The target is Cys-tRNA(Pro)/Cys-tRNA(Cys) deacylase from Bacillota.

Target sequence: MAKKFKTNALRMLDKAKIAYSIKEYEYDEDHLDGRHVASQVDMVPEAIFKTLVLHDNHNEYLVCCVPVLEEIDLKKLAKLAGRKNVEMIHQKDLLPVTGYMRGGCSPVGMKKQFPTYMDESILKVDEVAFSAGKRGFQMIVKAQDILTYLNVETGDIIRK

Starting binder: HEFTKEQLKEGMKEMERYFKKYFGGELDYENNIEFLKELFKKNPRESLEIVLASLKRKGVDKKVVEEFAKLLQ

In silico complex, binder last:
């Protein structure tokens, strides 16, 4: 139960007049991973995306979303983004960079707009789930609305 | 290095005071401070390090950063 149900992600969607629904799920410190989230949300895992934050060799940040049960391919992402290489940011930097804590990182409503990339499989789903910006809450939106809103670039970026 | 019971009480109080002062006006403040306090109970060092990194990124006065960092010593 969120006392207000309003994160910056949801406020931004409201401001953009993008329709969404919220799915609450149970968690604890040992059950924050994507497999647990997928078991709690009544959607196929291919429609549930996790949000990763990376930086390149110049310490410029990127945001990447991939299906919750897949792994990002860092070389494919670097190529899509036109960077020499990319790596995951350190866990301690997630809050300062994005404004979100682990297990609650939404691609919407970060402190700054970062270049955002998503695995091309998002083009095959009508609705997609992302973190709503607080642990225990997923926001479900039309994929096309999010792709347009975030100016997302899609490509093949998962490890097969 | 482990924190004493007194250091834990002081650290939580100071972590919340600093975070509220510099981030209390942000939209996700309540969610973030709730998490930071929960994390502090399990891993006080990690919680303090996140706040320290936040202060540095916000660009607060170096003296404030140095004073907060003493909580990690």
């Amino acid at each position: 139960m969120a006392k207000k149900f309003k994160t910056n992600a949801l406020r931004m969607l409201d401001k953009a007049k993008i329709a969404y629904s919220i799915k609450e799920y149970e968690y604890d410190e040992d059950h924050l991973d994507g497999r647990h989230v997928a078991s709690q949300v009544d959607m196929v895992p291919e429609a549930i995306f996790k949000t990763l934050v990376l930086h390149d060799n110049h310490n410029e940040y990127l945001v990447c979303c991939v299906p919750v049960l897949e792994e990002i391919d860092l070389k494919k992402l670097a190529k899509l983004a036109g960077r020499k290489n990319v790596e995951m940011i350190h866990q301690k930097d997630l809050l300062p960079v994005t404004g979100y804590m682990r297990g609650g990182c939404s691609p919407v409503g970060m402190k700054k707009q970062f270049p955002t990339y998503m695995d091309e499989s998002i083009l095959k789903v009508d609705e997609v789930a992302f973190s709503a910006g607080k642990r225990g809450f997923q926001m479900i939106v039309k994929a096309q609305d999010i792709l347009t809103y975030l100016n997302v670039e899609t490509g093949d970026i998962i490890r097969k | 290095h482990e924190f004493t019971k007194e250091q834990l009480k002081e650290g939580m109080k100071e972590m919340e005071r600093y975070f509220k002062k510099y981030f209390g006006g942000e939209l996700d403040y309540e969610n973030n401070i709730e998490f930071l306090k929960e994390l502090f109970k399990k891993n006080p060092r990690e919680s303090l390090e996140i706040v320290l990194a936040s202060l540095k990124r916000k660009g607060v006065d170096k003296k404030v950063v140095e004073e907060f960092a003493k909580l990690l010593q």

None of these binders was made or tested; all structures and effects on binding are computed predictions.

## Round 1: I50→F

The predicted effect of I50→F on affinity was strongly detrimental. Binder I50, in helix 3, had packed against target K92 and L95, but with phenylalanine no reliable complex emerged. The aromatic ring may have been too bulky for this spot. The starting design remained the baseline, the best design so far.

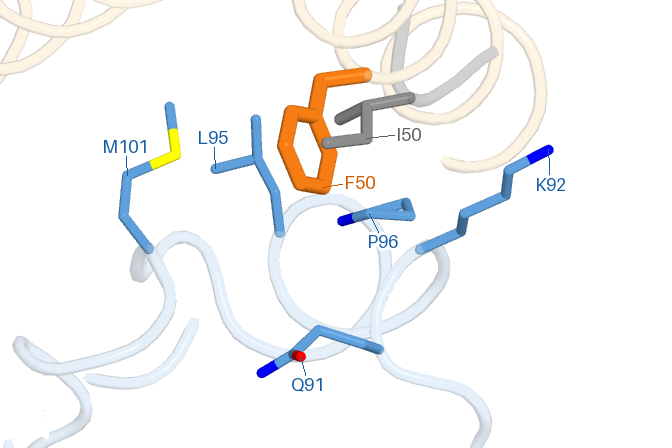
I50→F near target K92, L95 and M101, with the old side chain gray, the new one orange and target residues blue. These views use one predicted model apiece and draw its polar contacts as dashes; some don't hold up in repeat predictions, and the text doesn't count them.

## Round 2: F19→K

Compared with the baseline, the binder carrying F19→K showed a large loss of predicted affinity. F19, in helix 1, had rested on target L95, and the lysine variant found no dependable binding position. A charged side chain was probably a poor partner for that leucine.

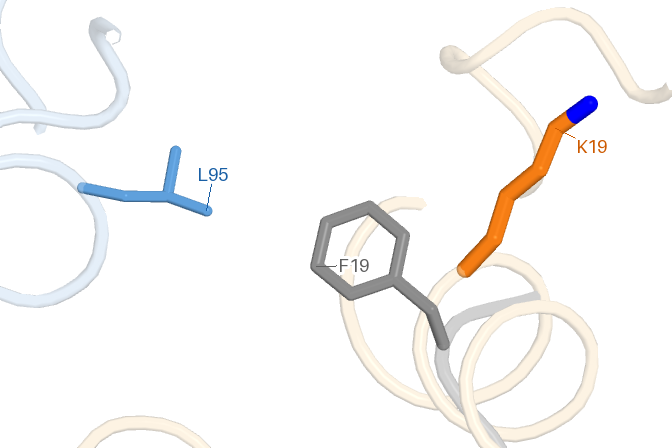
F19→K near target L95, with the variant overlaid on the earlier pose.

## Round 3: K42→R

Of the baseline and the K42→R variant, neither was clearly the better predicted binder. K42, in helix 2, had lain against target E29. Arginine formed a salt bridge with E29 but also approached the positive target R102, so attraction and repulsion may have cancelled. Lysine stayed.

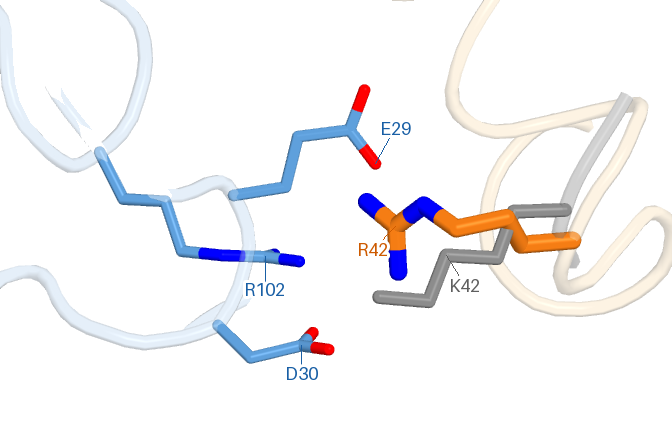
K42→R near target E29, D30 and R102.

## Round 4: N32→S

The expected effect of N32→S on affinity was detrimental. N32, in helix 2, had touched target L95 and hydrogen-bonded to the backbone of target G99. Serine kept only the L95 contact, probably being too short to reach G99. Binder L27 and N31 also stopped packing against target N8 and K134, respectively, although binder R57 gained a hydrogen bond to target Y61.

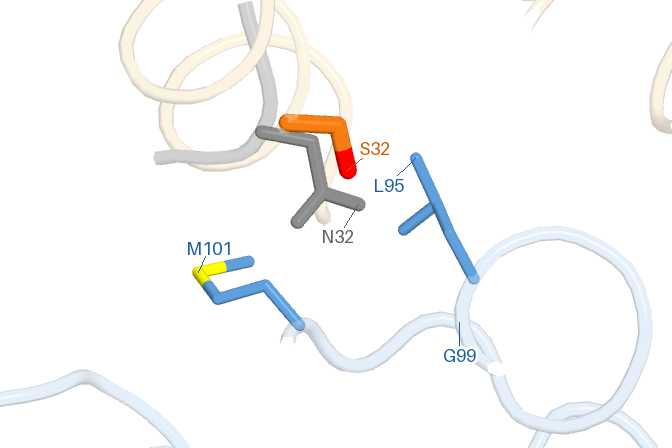
N32→S near target L95, G99 and M101.

## Round 5: I33→W/S54→A

Relative to the baseline, the binder carrying I33→W/S54→A lost predicted affinity. Position 33, in helix 2, made no lasting target contact with either residue. In helix 3, alanine sat against target P96, which S54 had only grazed, and binder R57 gained a hydrogen bond to target Y61. These contacts did not explain the loss, and neither mutation was isolated.

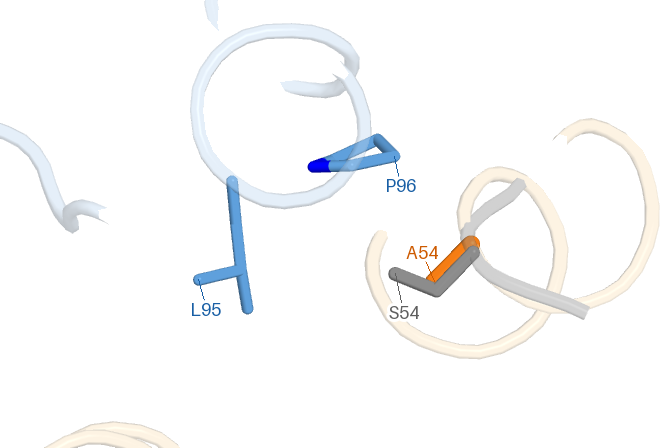
S54→A near target L95 and P96.

## Round 6: E26→L

Between the baseline and the E26→L variant, the better predicted binder was the baseline, by far. E26, in the loop between helices 1 and 2, had formed a salt bridge with target K111. Leucine gave no convincing complex. Either the missing charge or a hydrophobic side chain disturbing the loop could have been responsible.

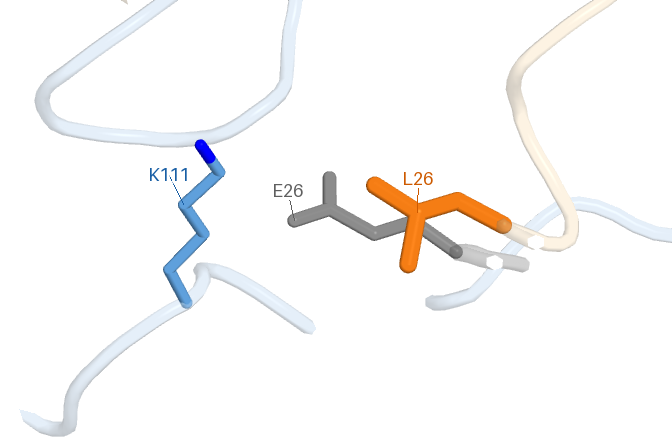
E26→L near target K111.

## Round 7: L27→G/R57→A

The computed effect of L27→G/R57→A on affinity was beneficial, and this variant became the baseline. Loop residue L27 had packed against target N8 and R11, whereas glycine only brushed R11. R57, in helix 3, had contacted target P96 and V97 and hydrogen-bonded to the P96 backbone; alanine scarcely reached P96.

Binder D28 gained a salt bridge with target R11, while binder N31 lost its hydrogen bond to target K134. Removing bulk may have let the binder settle better, but neither mutation could be credited alone.

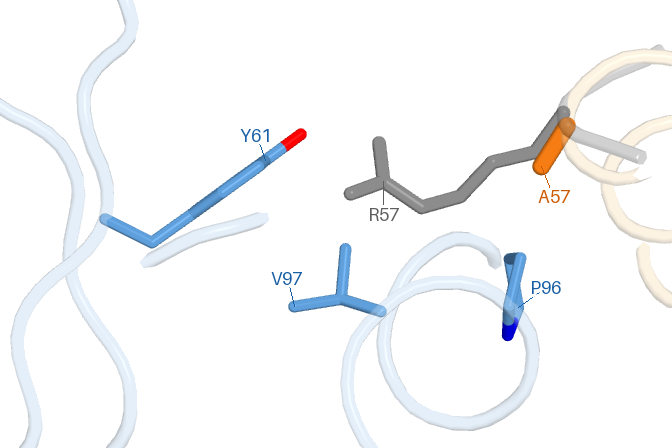
R57→A near target Y61, P96 and V97.

## Round 8: G27→P

Compared with the baseline, the binder carrying G27→P gained predicted affinity and took its place. Glycine had hardly met target R11; proline packed against target N8, although binder D28 lost its salt bridge to R11. Proline restricts the backbone, so it may have held the loop in a shape suited to binding.

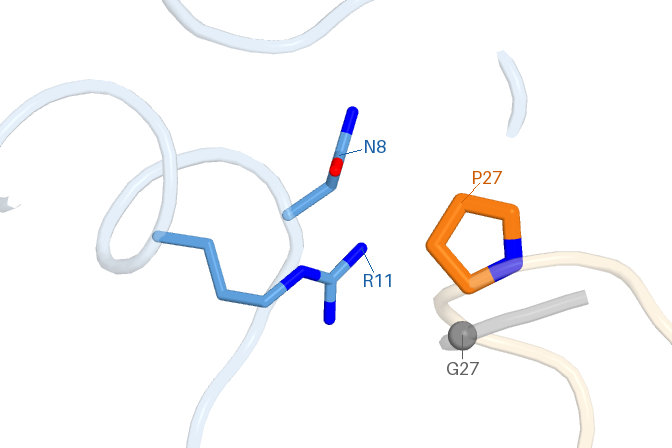
G27→P near target N8 and R11.

## Round 9: K42→T

Of the baseline and the K42→T variant, neither was expected to bind appreciably better. In this baseline, K42 both touched target E29 and formed a salt bridge with it, whereas threonine made no steady target contact. Together with round 3, this suggested that the charge pair contributed little. Lysine was retained.

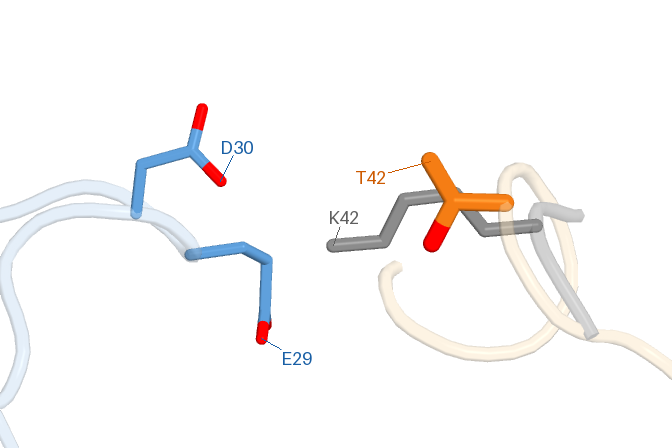
K42→T near target E29 and D30.

## Round 10: F19→H/E46→R

For F19→H/E46→R, the predicted effect on affinity was severely detrimental. F19 had contacted target L95, and E46, in helix 3, had formed a salt bridge with target R102. The variant had no reliable pose. Histidine is more polar than phenylalanine, and arginine would repel R102, so either mutation could have done the damage.

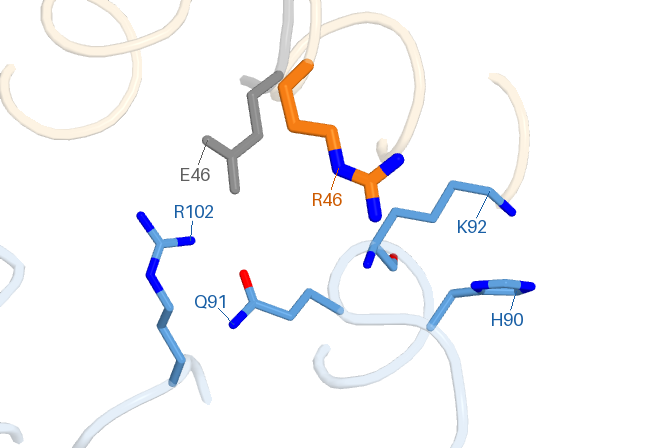
E46→R near target K92 and R102, with the variant overlaid on the earlier pose.

## Round 11: G24→K/L52→Y

Against the baseline, the binder carrying G24→K/L52→Y showed essentially unchanged predicted affinity and was not kept. Neither loop position 24 nor position 52 in helix 3 engaged the target, before or after. The salt bridges from binder E26 to target K111 and from binder K42 to target E29 disappeared. A lost bridge alone therefore seemed insufficient to explain round 6.

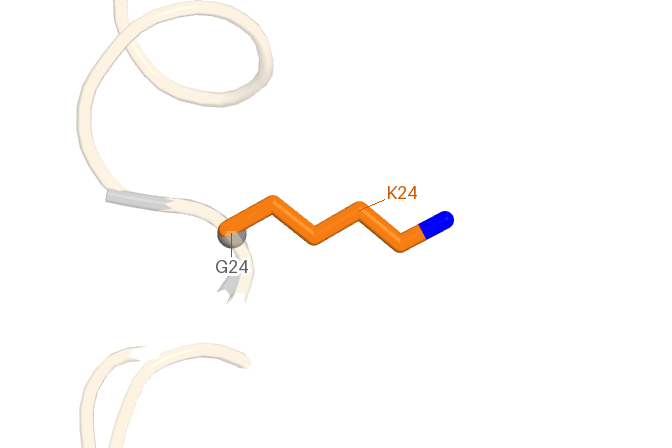
G24→K, with no target residue close enough to draw.

## Round 12: L36→M/I50→S/S54→A

Of the baseline and the L36→M/I50→S/S54→A variant, the baseline was much the better predicted binder. Methionine kept the contact that L36, in helix 2, had made with target M101, and position 54 still only skimmed target L95 and P96. Serine, however, lost all the packing of I50 against target K92, L95 and M101. Binder F35 also left target R102. The small, polar residue at 50 was the likeliest cause, though it was not tried alone.

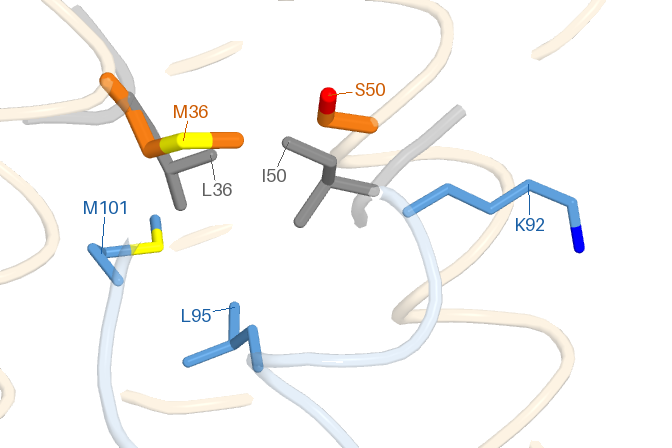
I50→S and L36→M near target K92, L95 and M101.

## Round 13: K20→G

No real effect on affinity was expected from K20→G. Neither lysine nor glycine at this helix 1 position had a persistent target contact. Glycine tends to destabilize helices, but no such cost was apparent here. The baseline stood.

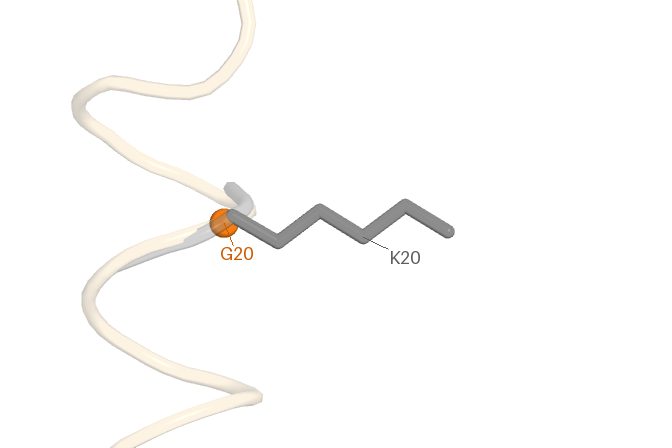
K20→G, with no target residue near enough to show.

## Round 14: S54→T

In comparison to the baseline, the binder carrying S54→T had about the same modelled affinity. Serine had barely reached target L95 and P96, while threonine, with its extra methyl group, packed against both. Closer contact brought no clear benefit, and the mutation was not carried into the next round.

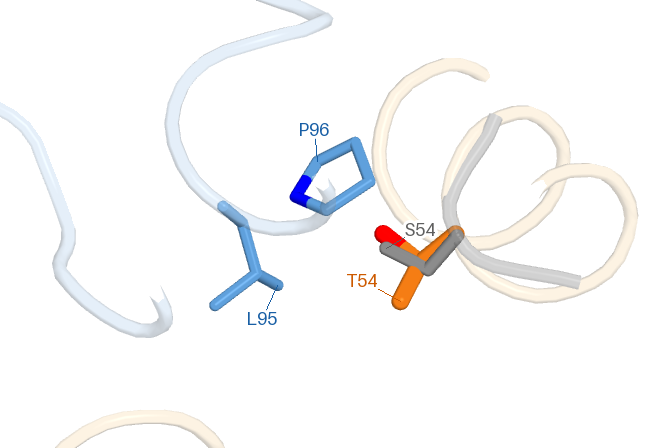
S54→T near target L95 and P96.

## Round 15: K42→R/E46→W/S54→V

Between the baseline and the K42→R/E46→W/S54→V variant, predicted binding heavily favored the baseline. K42 and E46 had paired with target E29 and R102, respectively, and S54 had grazed target L95 and P96. The variant yielded no trustworthy complex. Arginine at 42 had been tolerated earlier and valine resembles threonine in shape, so suspicion fell on the bulky tryptophan, without proof.

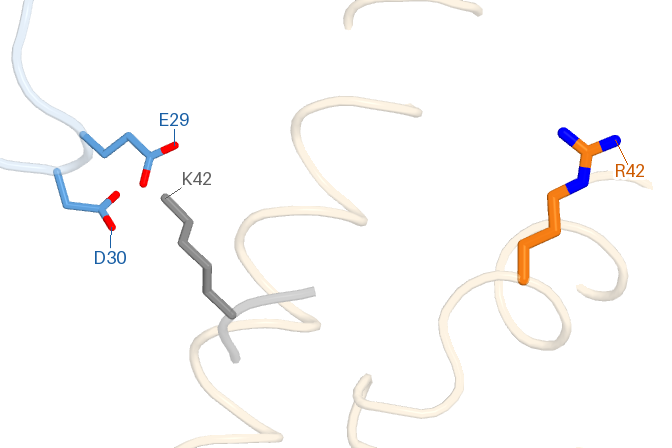
K42→R near target E29 and D30, with the variant overlaid on the earlier pose.

## Round 16: I50→Y/S54→D

The modelled effect of I50→Y/S54→D on affinity was strongly detrimental. Tyrosine kept the contact with target K92 but lost those I50 had made with L95 and M101. Aspartate pressed against target L95 and P96, placing a charge on a nonpolar surface that serine had hardly touched. Binder N32 and F35 also lost their packing against target L95 and R102, respectively. Both mutations plausibly fitted badly, the tyrosine echoing round 1.

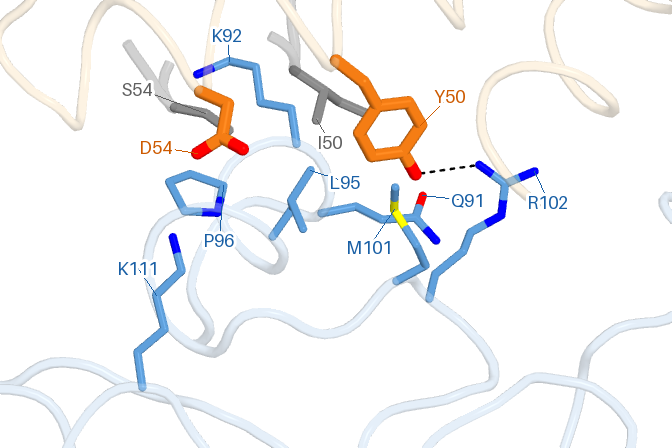
I50→Y and S54→D near target K92, L95, P96 and M101.

## Round 17: E26→Q/P27→L

Relative to the baseline, the binder carrying E26→Q/P27→L suffered a large drop in predicted affinity. Glutamine lost the salt bridge to target K111. Leucine touched target N8 and R11, where proline had touched only N8. Giving up proline may have loosened the loop, and glutamate may have mattered beyond its salt bridge, but the effects could not be separated.

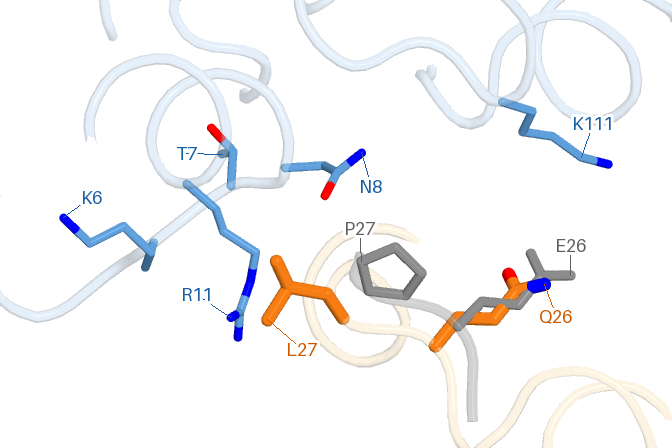
E26→Q and P27→L near target N8, R11 and K111.

## Round 18: E6→A/F35→A/S54→T

Of the baseline and the E6→A/F35→A/S54→T variant, the better predicted binder was the variant, which became the baseline. Position 6, in helix 1, remained out of contact with the target. In helix 2, alanine kept the packing of F35 against target M101 and R135 but not R102. Threonine settled against target P96, which serine had only brushed.

Binder E38 gained packing and a hydrogen bond with target Y27, and binder L39 reached target E29. The salt bridges from binder E26, K42 and E46 to target K111, E29 and R102 were lost. Since S54→T alone had been neutral, removing the ring at 35 may have let helix 2 sit closer, although no variant isolated that mutation.

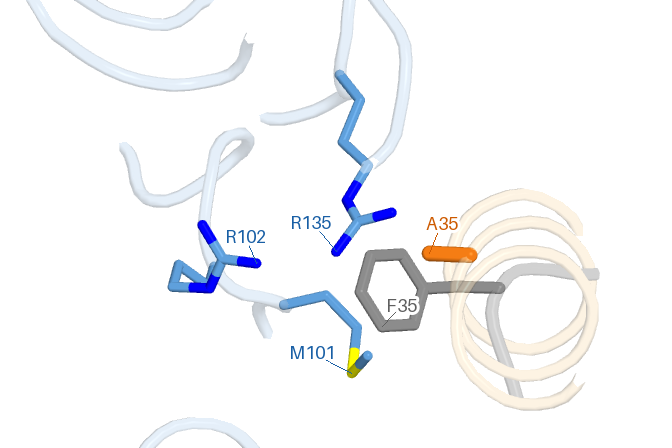
F35→A near target M101, R102 and R135.

## The final design

The round 18 variant was the best overall. It carried E6→A/L27→P/F35→A/S54→T/R57→A, had a confidently modelled interface, and was predicted to bind far better than the starting design.

Final binder: HEFTKAQLKEGMKEMERYFKKYFGGEPDYENNIEALKELFKKNPRESLEIVLATLKAKGVDKKVVEEFAKLLQ

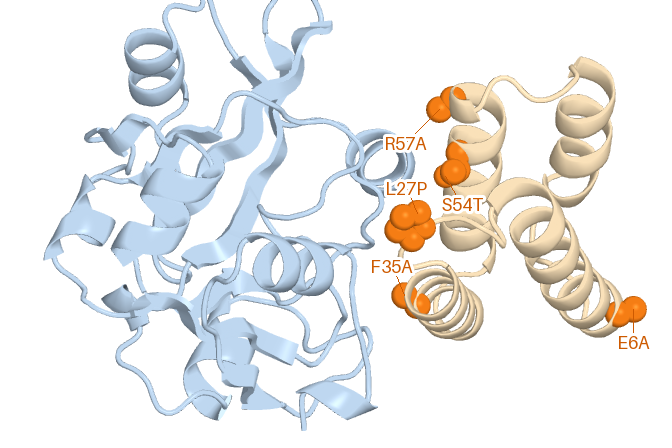
The final complex, with the target pale blue, the binder pale orange and side chains that differ from the start as orange spheres.

## What the target wants from a binder

The predictions favored nonpolar packing around target L95 and M101, supplied by binder F19, L36 and I50. Phenylalanine suited position 19, and isoleucine suited 50, where aromatic and small polar replacements appeared only in much weaker predicted binders. Asparagine at 32 reached the target G99 backbone, and proline at 27 fitted against target N8. Alanine at 35 and 57 accompanied predicted gains, always alongside other mutations. Serine or threonine served at 54, beside target P96.

Around this core, binder D28 hydrogen-bonded to the target N8 backbone, N31 and E34 engaged target K134, and E38 engaged target Y27 and R135, though these binder positions were never varied. Position 42 tolerated lysine, arginine or threonine. Glutamate looked safest at 26 and 46, even though its salt bridges there appeared dispensable.

Overall, the predictions argued against a polar residue at 19, a shorter side chain at 32 or a substantial change of size at 50, and more tentatively against a charge at 54 or a large or positive residue at 46.